# Redesigning a minibinder for a DUF7793 protein

The target is a DUF7793 domain-containing protein from Bacteroidota.

Target sequence: MELAADIKILKEISDRLCNIKLRSDGILQFNTIKNVEYSKDEAVIVINNIINIAEGNQYYILVIAEDTSNVTVEGMRLLSSAPAMSYALAKAYVINSIPHKMMANFYLKFLKPEKSVRFFRSQVETEKWLKSLKNYAI

Starting binder: MSPSSSSDEDEEMEAALERIFERMGPDAPREVRRMLRNHPDQRPQIARQFVEMWEALDPDAAEDLVALFVDVDSDDDDDFDFDFDQ

Predicted starting complex, target first:
Amino acid sequence: MELAADIKILKEISDRLCNIKLRSDGILQFNTIKNVEYSKDEAVIVINNIINIAEGNQYYILVIAEDTSNVTVEGMRLLSSAPAMSYALAKAYVINSIPHKMMANFYLKFLKPEKSVRFFRSQVETEKWLKSLKNYAI
Amino acid sequence: MSPSSSSDEDEEMEAALERIFERMGPDAPREVRRMLRNHPDQRPQIARQFVEMWEALDPDAAEDLVALFVDVDSDDDDDFDFDFDQ
Repeated sequence: MELAADIKILKEISDRLCNIKLRSDGILQFNTIKNVEYSKDEAVIVINNIINIAEGNQYYILVIAEDTSNVTVEGMRLLSSAPAMSYALAKAYVINSIPHKMMANFYLKFLKPEKSVRFFRSQVETEKWLKSLKNYAI
Repeated sequence: MSPSSSSDEDEEMEAALERIFERMGPDAPREVRRMLRNHPDQRPQIARQFVEMWEALDPDAAEDLVALFVDVDSDDDDDFDFDFDQ
């Protein structure tokens, strides 16, 4: 119980496309929005919002994907581009739908990231991985 | 008088799939059709992503795309298909 009370939300953006929380533990958390498809135009807005909340800093990025949200190939290309990854020390996705699994496989096989990017089914395991990177890098 | 832009999009997607299937070898359409039948609740999005991914790749890489579909559908016992950790 007290472990949950140790994490505060330092900043937040919440709009039609984004639920972004900057956490006190150094994780920038993005929850996708139900029934939203993230294509090129949506990806630009997401990237700009993350840049704004990051304020020139880099963070460990946690993406929690709603099963009914989707990303297109064009959206994923942009979200994984070098400019879009400039705020990321590492990025982890929590995904559970077939379309999300397809995009993860496609991304890793054909879009190959330059930075550490991983996909998990469990938020608990995802946060454990991100925190292990933070402790080591310090 | 039938409402539904969603039905029109589904018909356009099926036509796009059929055009792609005509360009694939004889076995690959069967595998993609099986995947779509196995997941009816996610079929429209699976189909759309397949079309988008196929169109984004060179023809030589398209065989690899079908393999990715098979892997997602068939790997459910020991390892989870999302363990991409090196």

All structures and binding effects here are computed estimates that only experiments could confirm.

## 1. V72->L/F82->Y/D85->L

Under V72->L/F82->Y/D85->L, predicted binding was about the same, so the starting design stayed. All these changes sat in the binder's tail. Leucine at 72 kept the target's K101 and M102 but lost I98. Tyrosine at 82 settled against target K101, while leucine at 85 loosened a contact with target R118.

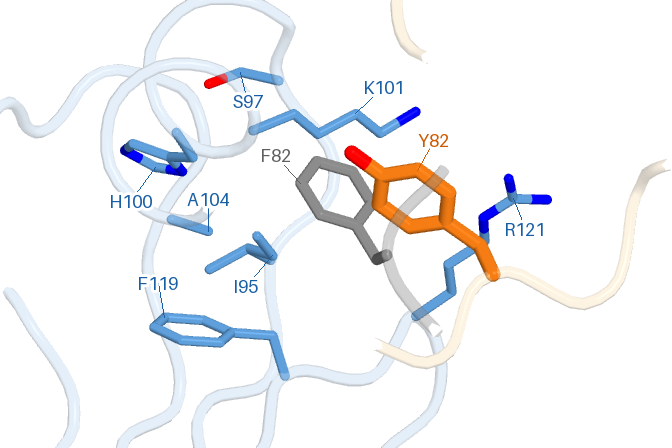
F82->Y near target K101 and F119, with the old side chain gray, the new one orange and target residues blue. The close-ups each come from a single predicted structure, whose polar contacts are dashed; the text follows the consensus of the predictions, so the two can differ.

## 2. I46->L/Q49->A/F80->V

For I46->L/Q49->A/F80->V, the predicted direction was flat, and nothing was kept. In the binder's third helix, leucine at 46 held the target's I98 and P99 but let go of M102. Alanine at 49 gave up glutamine's contact with target P99 and its hydrogen bond to the backbone of target V71. Valine at 80 left target K101 and R121. The contacts do not explain why these losses cost so little.

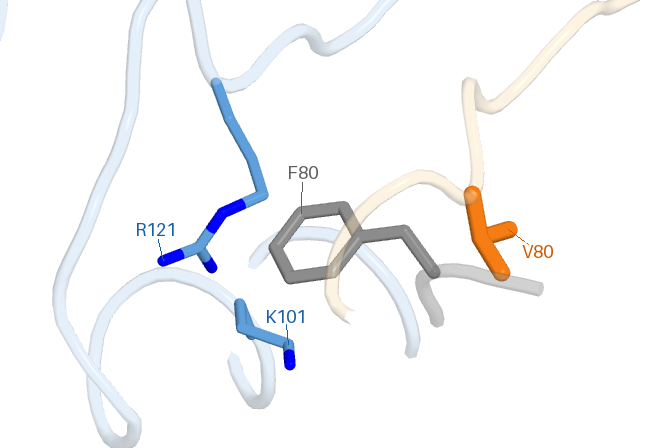
F80->V beside target K101 and R121.

## 3. M53->I/F80->L/F82->I

The M53->I/F80->L/F82->I mutant was predicted to bind about as well as the starting design, which remained in place. Methionine at 53, in the third helix, had reached the target's V73, M102, M103 and F106, whereas isoleucine met only M102 and F106. The new tail residues just brushed the target. Binder A56 picked up target V73, perhaps offsetting part of the loss.

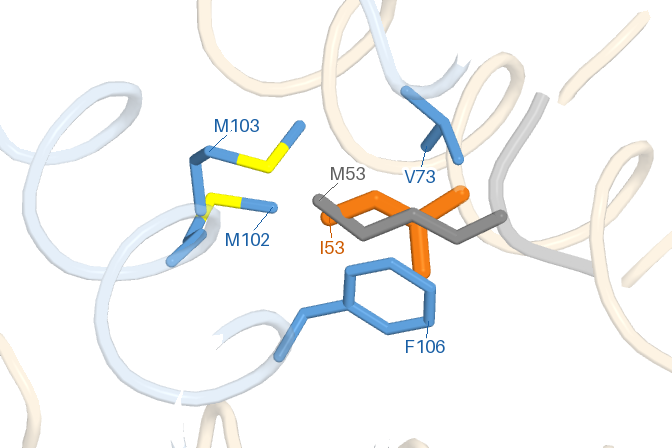
M53->I among target V73, M102, M103 and F106.

## 4. A56->G/D81->I/F82->H

With A56->G/D81->I/F82->H, the modelled complex bound less tightly, and the mutant was dropped. In the tail, isoleucine at 81 gained the target's L108, and histidine at 82 gained R118 and F120. Glycine at 56 lost only a faint touch on target V73. The contacts do not account for the decline, though glycine's flexibility may have destabilized the third helix.

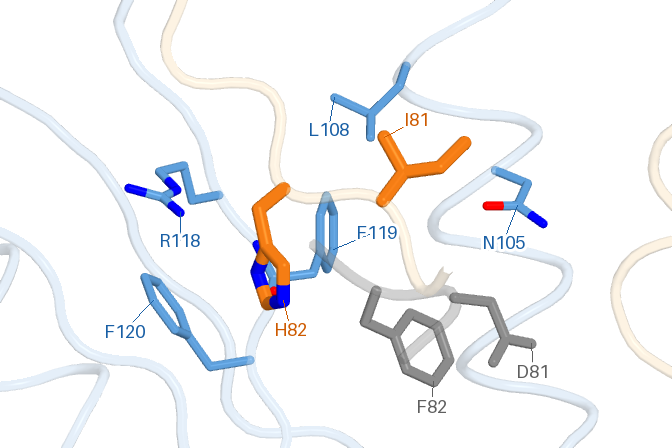
D81->I and F82->H near target L108, R118 and F120, with the old binder laid onto the new pose.

## 5. P3->L/S5->Y/I46->L

The P3->L/S5->Y/I46->L mutant's predicted affinity increased, making it the best design so far, and all its changes were carried forward. Binder positions 3 and 5, in the opening loop, had no lasting target contact before or after. Leucine at 46 again kept the target's I98 and P99 without M102, and binder Q42 lost its hydrogen bond to target I98. The contacts offer no explanation for the gain, and no single change can claim it.

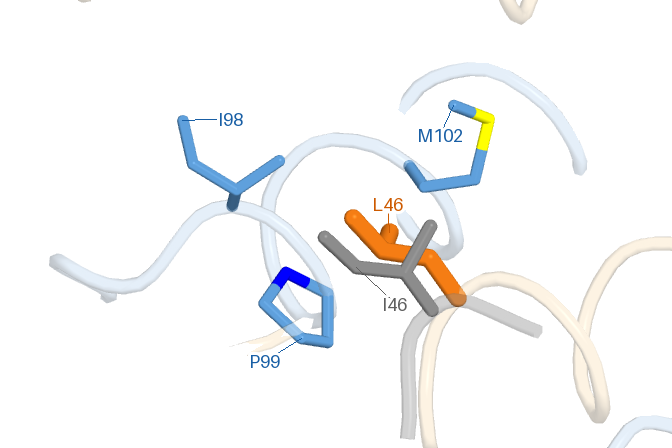
I46->L beside target I98, P99 and M102.

## 6. L68->D

Under L68->D, interaction with the target was predicted to be disfavored, so leucine stayed. From the binder's fourth helix, it had rested against the target's N105, F106, K109 and F110. Aspartate kept only K109, forming a salt bridge with it. An exposed charge pair was probably poor payment for uncovering a largely greasy surface.

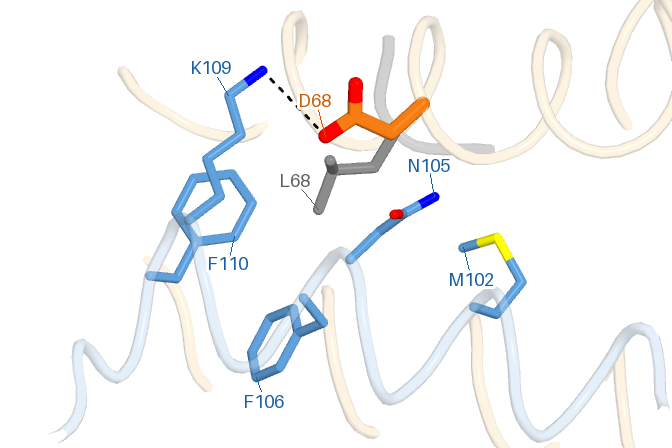
L68->D facing target N105, F106, K109 and F110.

## 7. L65->F

For L65->F, predicted binding moved upward, and this mutant became the best design so far. Leucine at 65, also in the fourth helix, had only grazed the target's F106 and F110. Phenylalanine sat firmly against both, and binder A61 joined in on F110. The larger, flat ring probably filled space beside these aromatics that leucine had left open.

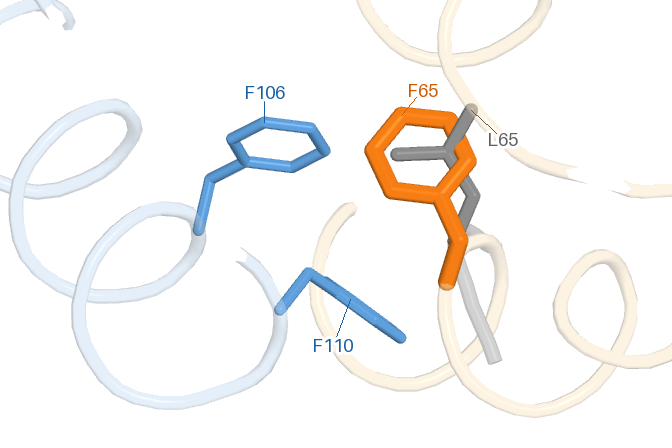
L65->F next to target F106 and F110.

## 8. Q49->A/M53->I/D85->G

The Q49->A/M53->I/D85->G mutant was predicted to be a far worse binder than the best design so far, and was discarded. Glutamine at 49 had by now been hydrogen bonding to the backbone of the target's P99 and lying against P99 and M102. Alanine did neither. Isoleucine at 53 lost target M102, and binder F65 slipped off target F106. Position 85 had no stable contact either way. Thinning neighboring contacts together may have done the damage, since the changes at 49 and 53 had been tolerated in separate earlier mutants.

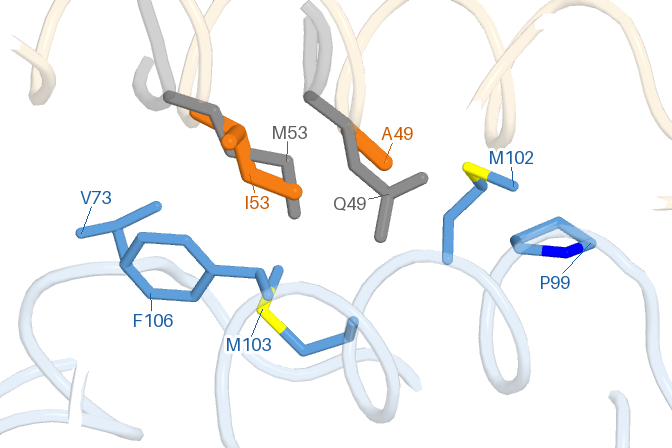
Q49->A and M53->I near target P99, M102, M103 and F106.

## 9. M53->I

With M53->I alone, the modelled complex bound less tightly, so methionine stayed. Isoleucine kept the target's F106 and gained V73, but lost M102 and M103, while binder F65 moved from F106 to M102. A long, flexible methionine seems to suit this patch better than a short, branched side chain. That cost had not shown in mutant 3, which had other changes and still carried L65.

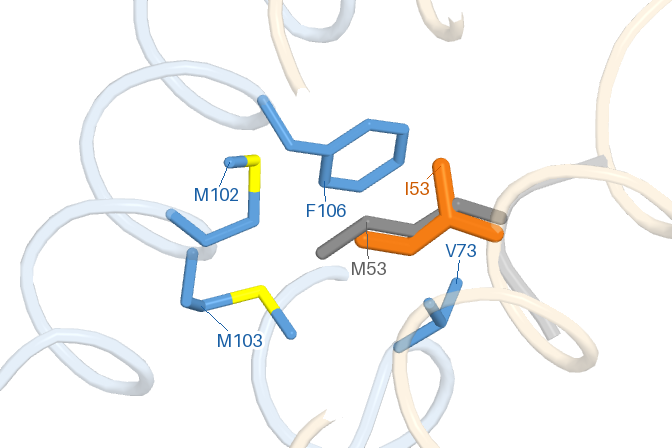
M53->I with target V73, M102, M103 and F106.

## 10. E52->L/D81->Q/F82->W

The E52->L/D81->Q/F82->W mutant's predicted affinity was roughly maintained, and it was not adopted. Glutamate at 52, in the third helix, had leaned on the target's T72 and V73, but leucine merely skimmed V73. Glutamine at 81 gave up a salt bridge to target R118, and tryptophan at 82 left target L108. A salt bridge appeared between binder R48 and target E37, possibly compensating.

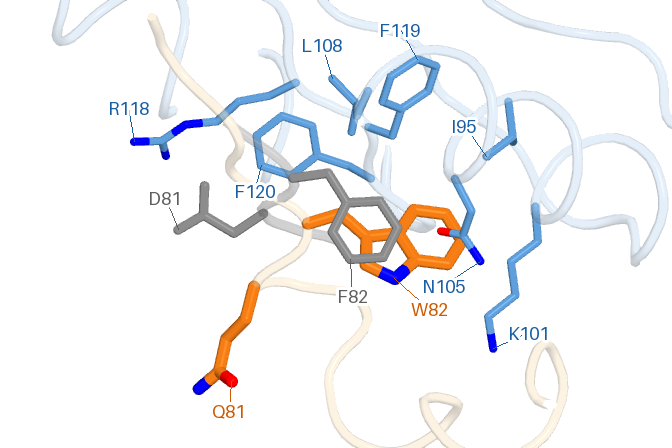
D81->Q and F82->W near target L108, R118 and F119.

## 11. H39->D/Q49->F/D76->N

Under H39->D/Q49->F/D76->N, binding was predicted to be strongly disfavored, and the changes were rejected. The binder could not be placed reliably, so its new contacts are unknown. Previously, loop residue H39 had rested on the target's I98, Q49 had bonded to the backbone of target P99, and D76 had just reached target K101. A charge beside greasy I98, or a bulky ring unable to make glutamine's hydrogen bond, could each be responsible.

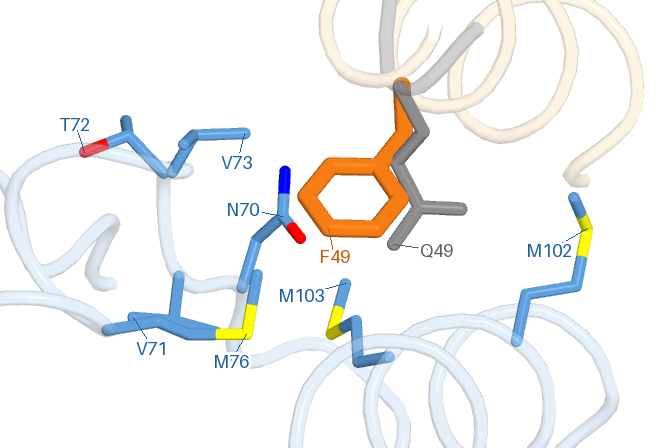
Q49->F near target V71, M102 and M103, in an uncertain pose.

## 12. M35->L/L46->T/F65->V

For M35->L/L46->T/F65->V, predicted binding went sharply downward, and the mutant was set aside. Leucine at 35, in the second helix, found the target's I98, but threonine at 46 lost P99, and valine at 65 lost both F106 and F110. The binder also shifted its pose. Shrinking hydrophobic side chains at both ends of the patch plausibly loosened its seating, though their effects cannot be separated.

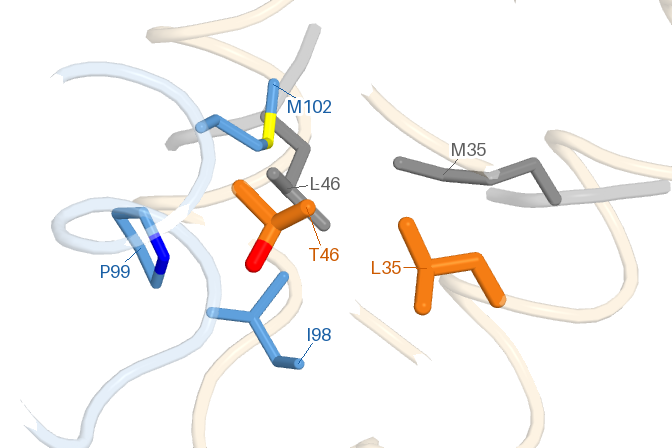
M35->L and L46->T around target I98, P99 and M102.

## 13. F65->M/D79->N/F82->L

The F65->M/D79->N/F82->L mutant was predicted to be a worse binder, so the best design so far stood. Methionine at 65 still reached the target's F106 and F110, but perhaps fitted them less well than a ring. In the tail, asparagine at 79 lost a salt bridge to target R121, and leucine at 82 left target L108. Any of these could have contributed.

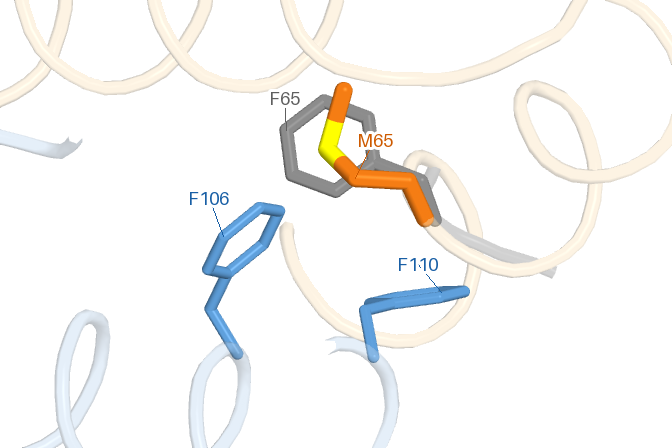
F65->M against target F106 and F110.

## 14. S4->L

With S4->L, the modelled complex bound about as tightly as before, and serine stayed. Neither side chain, in the binder's opening loop, held any contact with the target. Adding a greasy residue here apparently offered nothing.

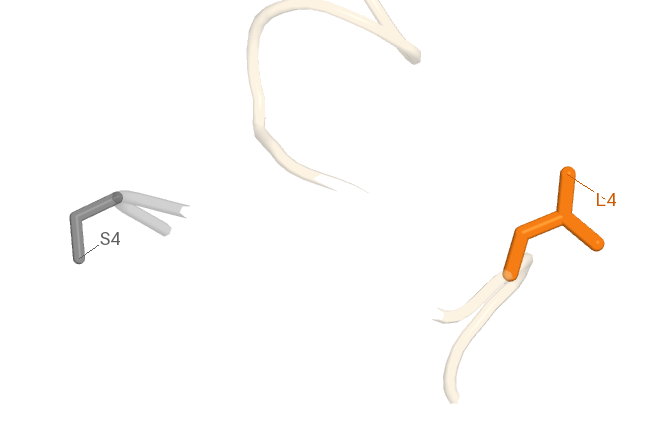
S4->L, with the old binder laid onto the new pose and no target residue close enough to draw.

## 15. F80->V

The F80->V mutant's predicted affinity held about level, and the change was not kept. In the best design so far, this tail phenylalanine only brushed the target's F119 and R121. Valine still brushed R121, so there was probably little to lose.

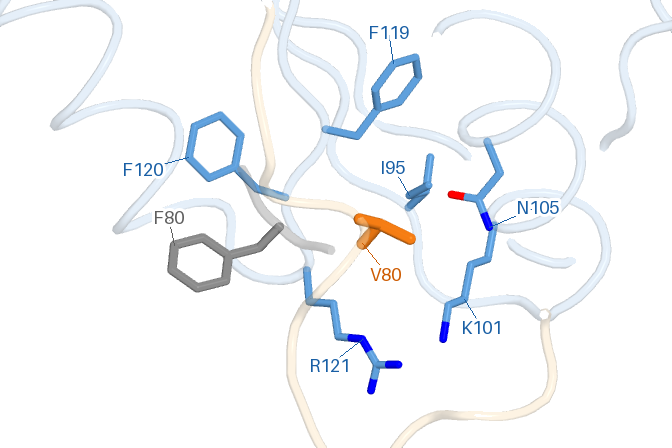
F80->V near target F119 and R121.

## 16. F82->D

Under F82->D, predicted binding was essentially unaffected, and phenylalanine stayed. Aspartate abandoned the ring's contact with the target's L108 and found no replacement. Binder R48 paired with target E37, as in the preceding two mutants. Unlike at position 68, trading a hydrophobe for a charge was tolerated, suggesting that this tail contact carried little weight.

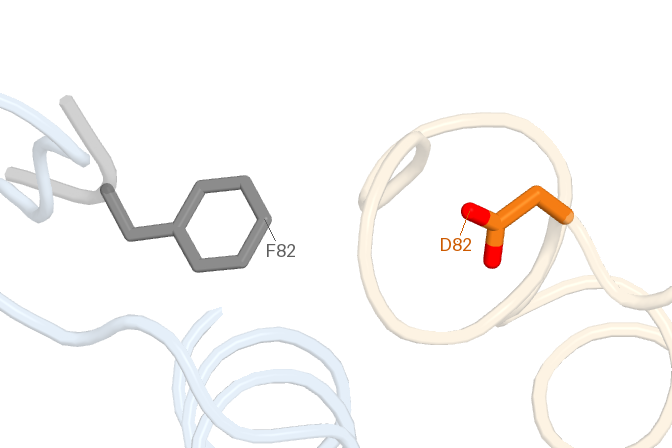
F82->D, with the old binder laid onto the new pose and no target residue near enough to show.

## 17. F80->Y/D81->N/F82->L

For F80->Y/D81->N/F82->L, predicted binding showed no clear direction, and the changes were left behind. Tyrosine at 80 lay against the target's R121, asparagine at 81 lost the salt bridge to R118, and leucine at 82 moved from L108 to F119 and F120. The tail seemed able to exchange partners at little cost.

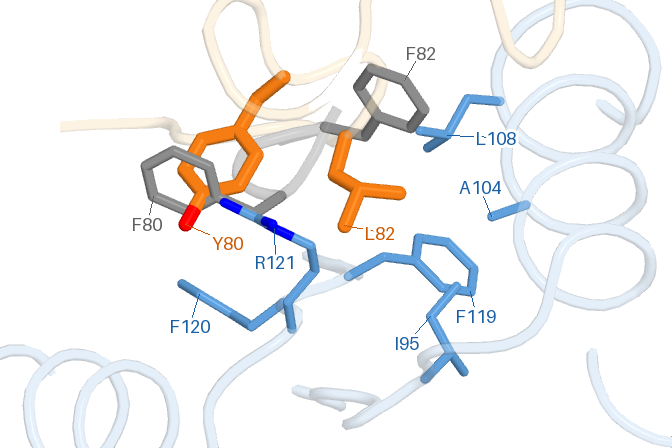
F80->Y and F82->L near target L108, F119, F120 and R121, with the old binder laid onto the new pose.

## What this target wants

The overall best was mutant 7, carrying P3->L/S5->Y/I46->L/L65->F. It was predicted to bind far better than the starting design, with a confidently modelled interface.

Final binder: MSLSYSSDEDEEMEAALERIFERMGPDAPREVRRMLRNHPDQRPQLARQFVEMWEALDPDAAEDFVALFVDVDSDDDDDFDFDFDQ

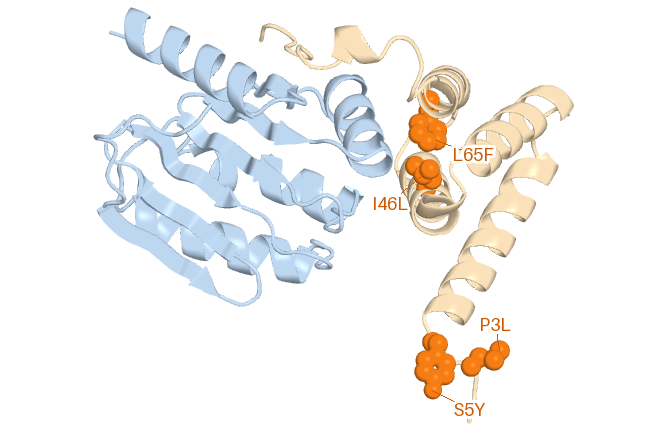
The final complex, with the target pale blue, the binder pale orange and the changed side chains as orange spheres.

The predictions favor covering the target's greasy helical face, from I98 and P99 through M102 and M103 to F106 and F110. Single changes give the clearest support for an aromatic ring at binder position 65, a long, flexible methionine at 53 and a hydrophobic leucine at 68. Leucine at 46 and a hydrogen-bonding glutamine at 49 also appear suitable, though neither was tested alone. Binder H39, L57, F69 and V72 complete the modelled cover.

The predictions disfavor aspartate at 68, even with its salt bridge, and isoleucine at 53 in the final design. Shrinking several central side chains together, or putting glycine in the third helix, also looks risky. Tail positions 80 and 82 tolerated very different side chains, so the predictions favor a close fit on the helical face over extra contacts there.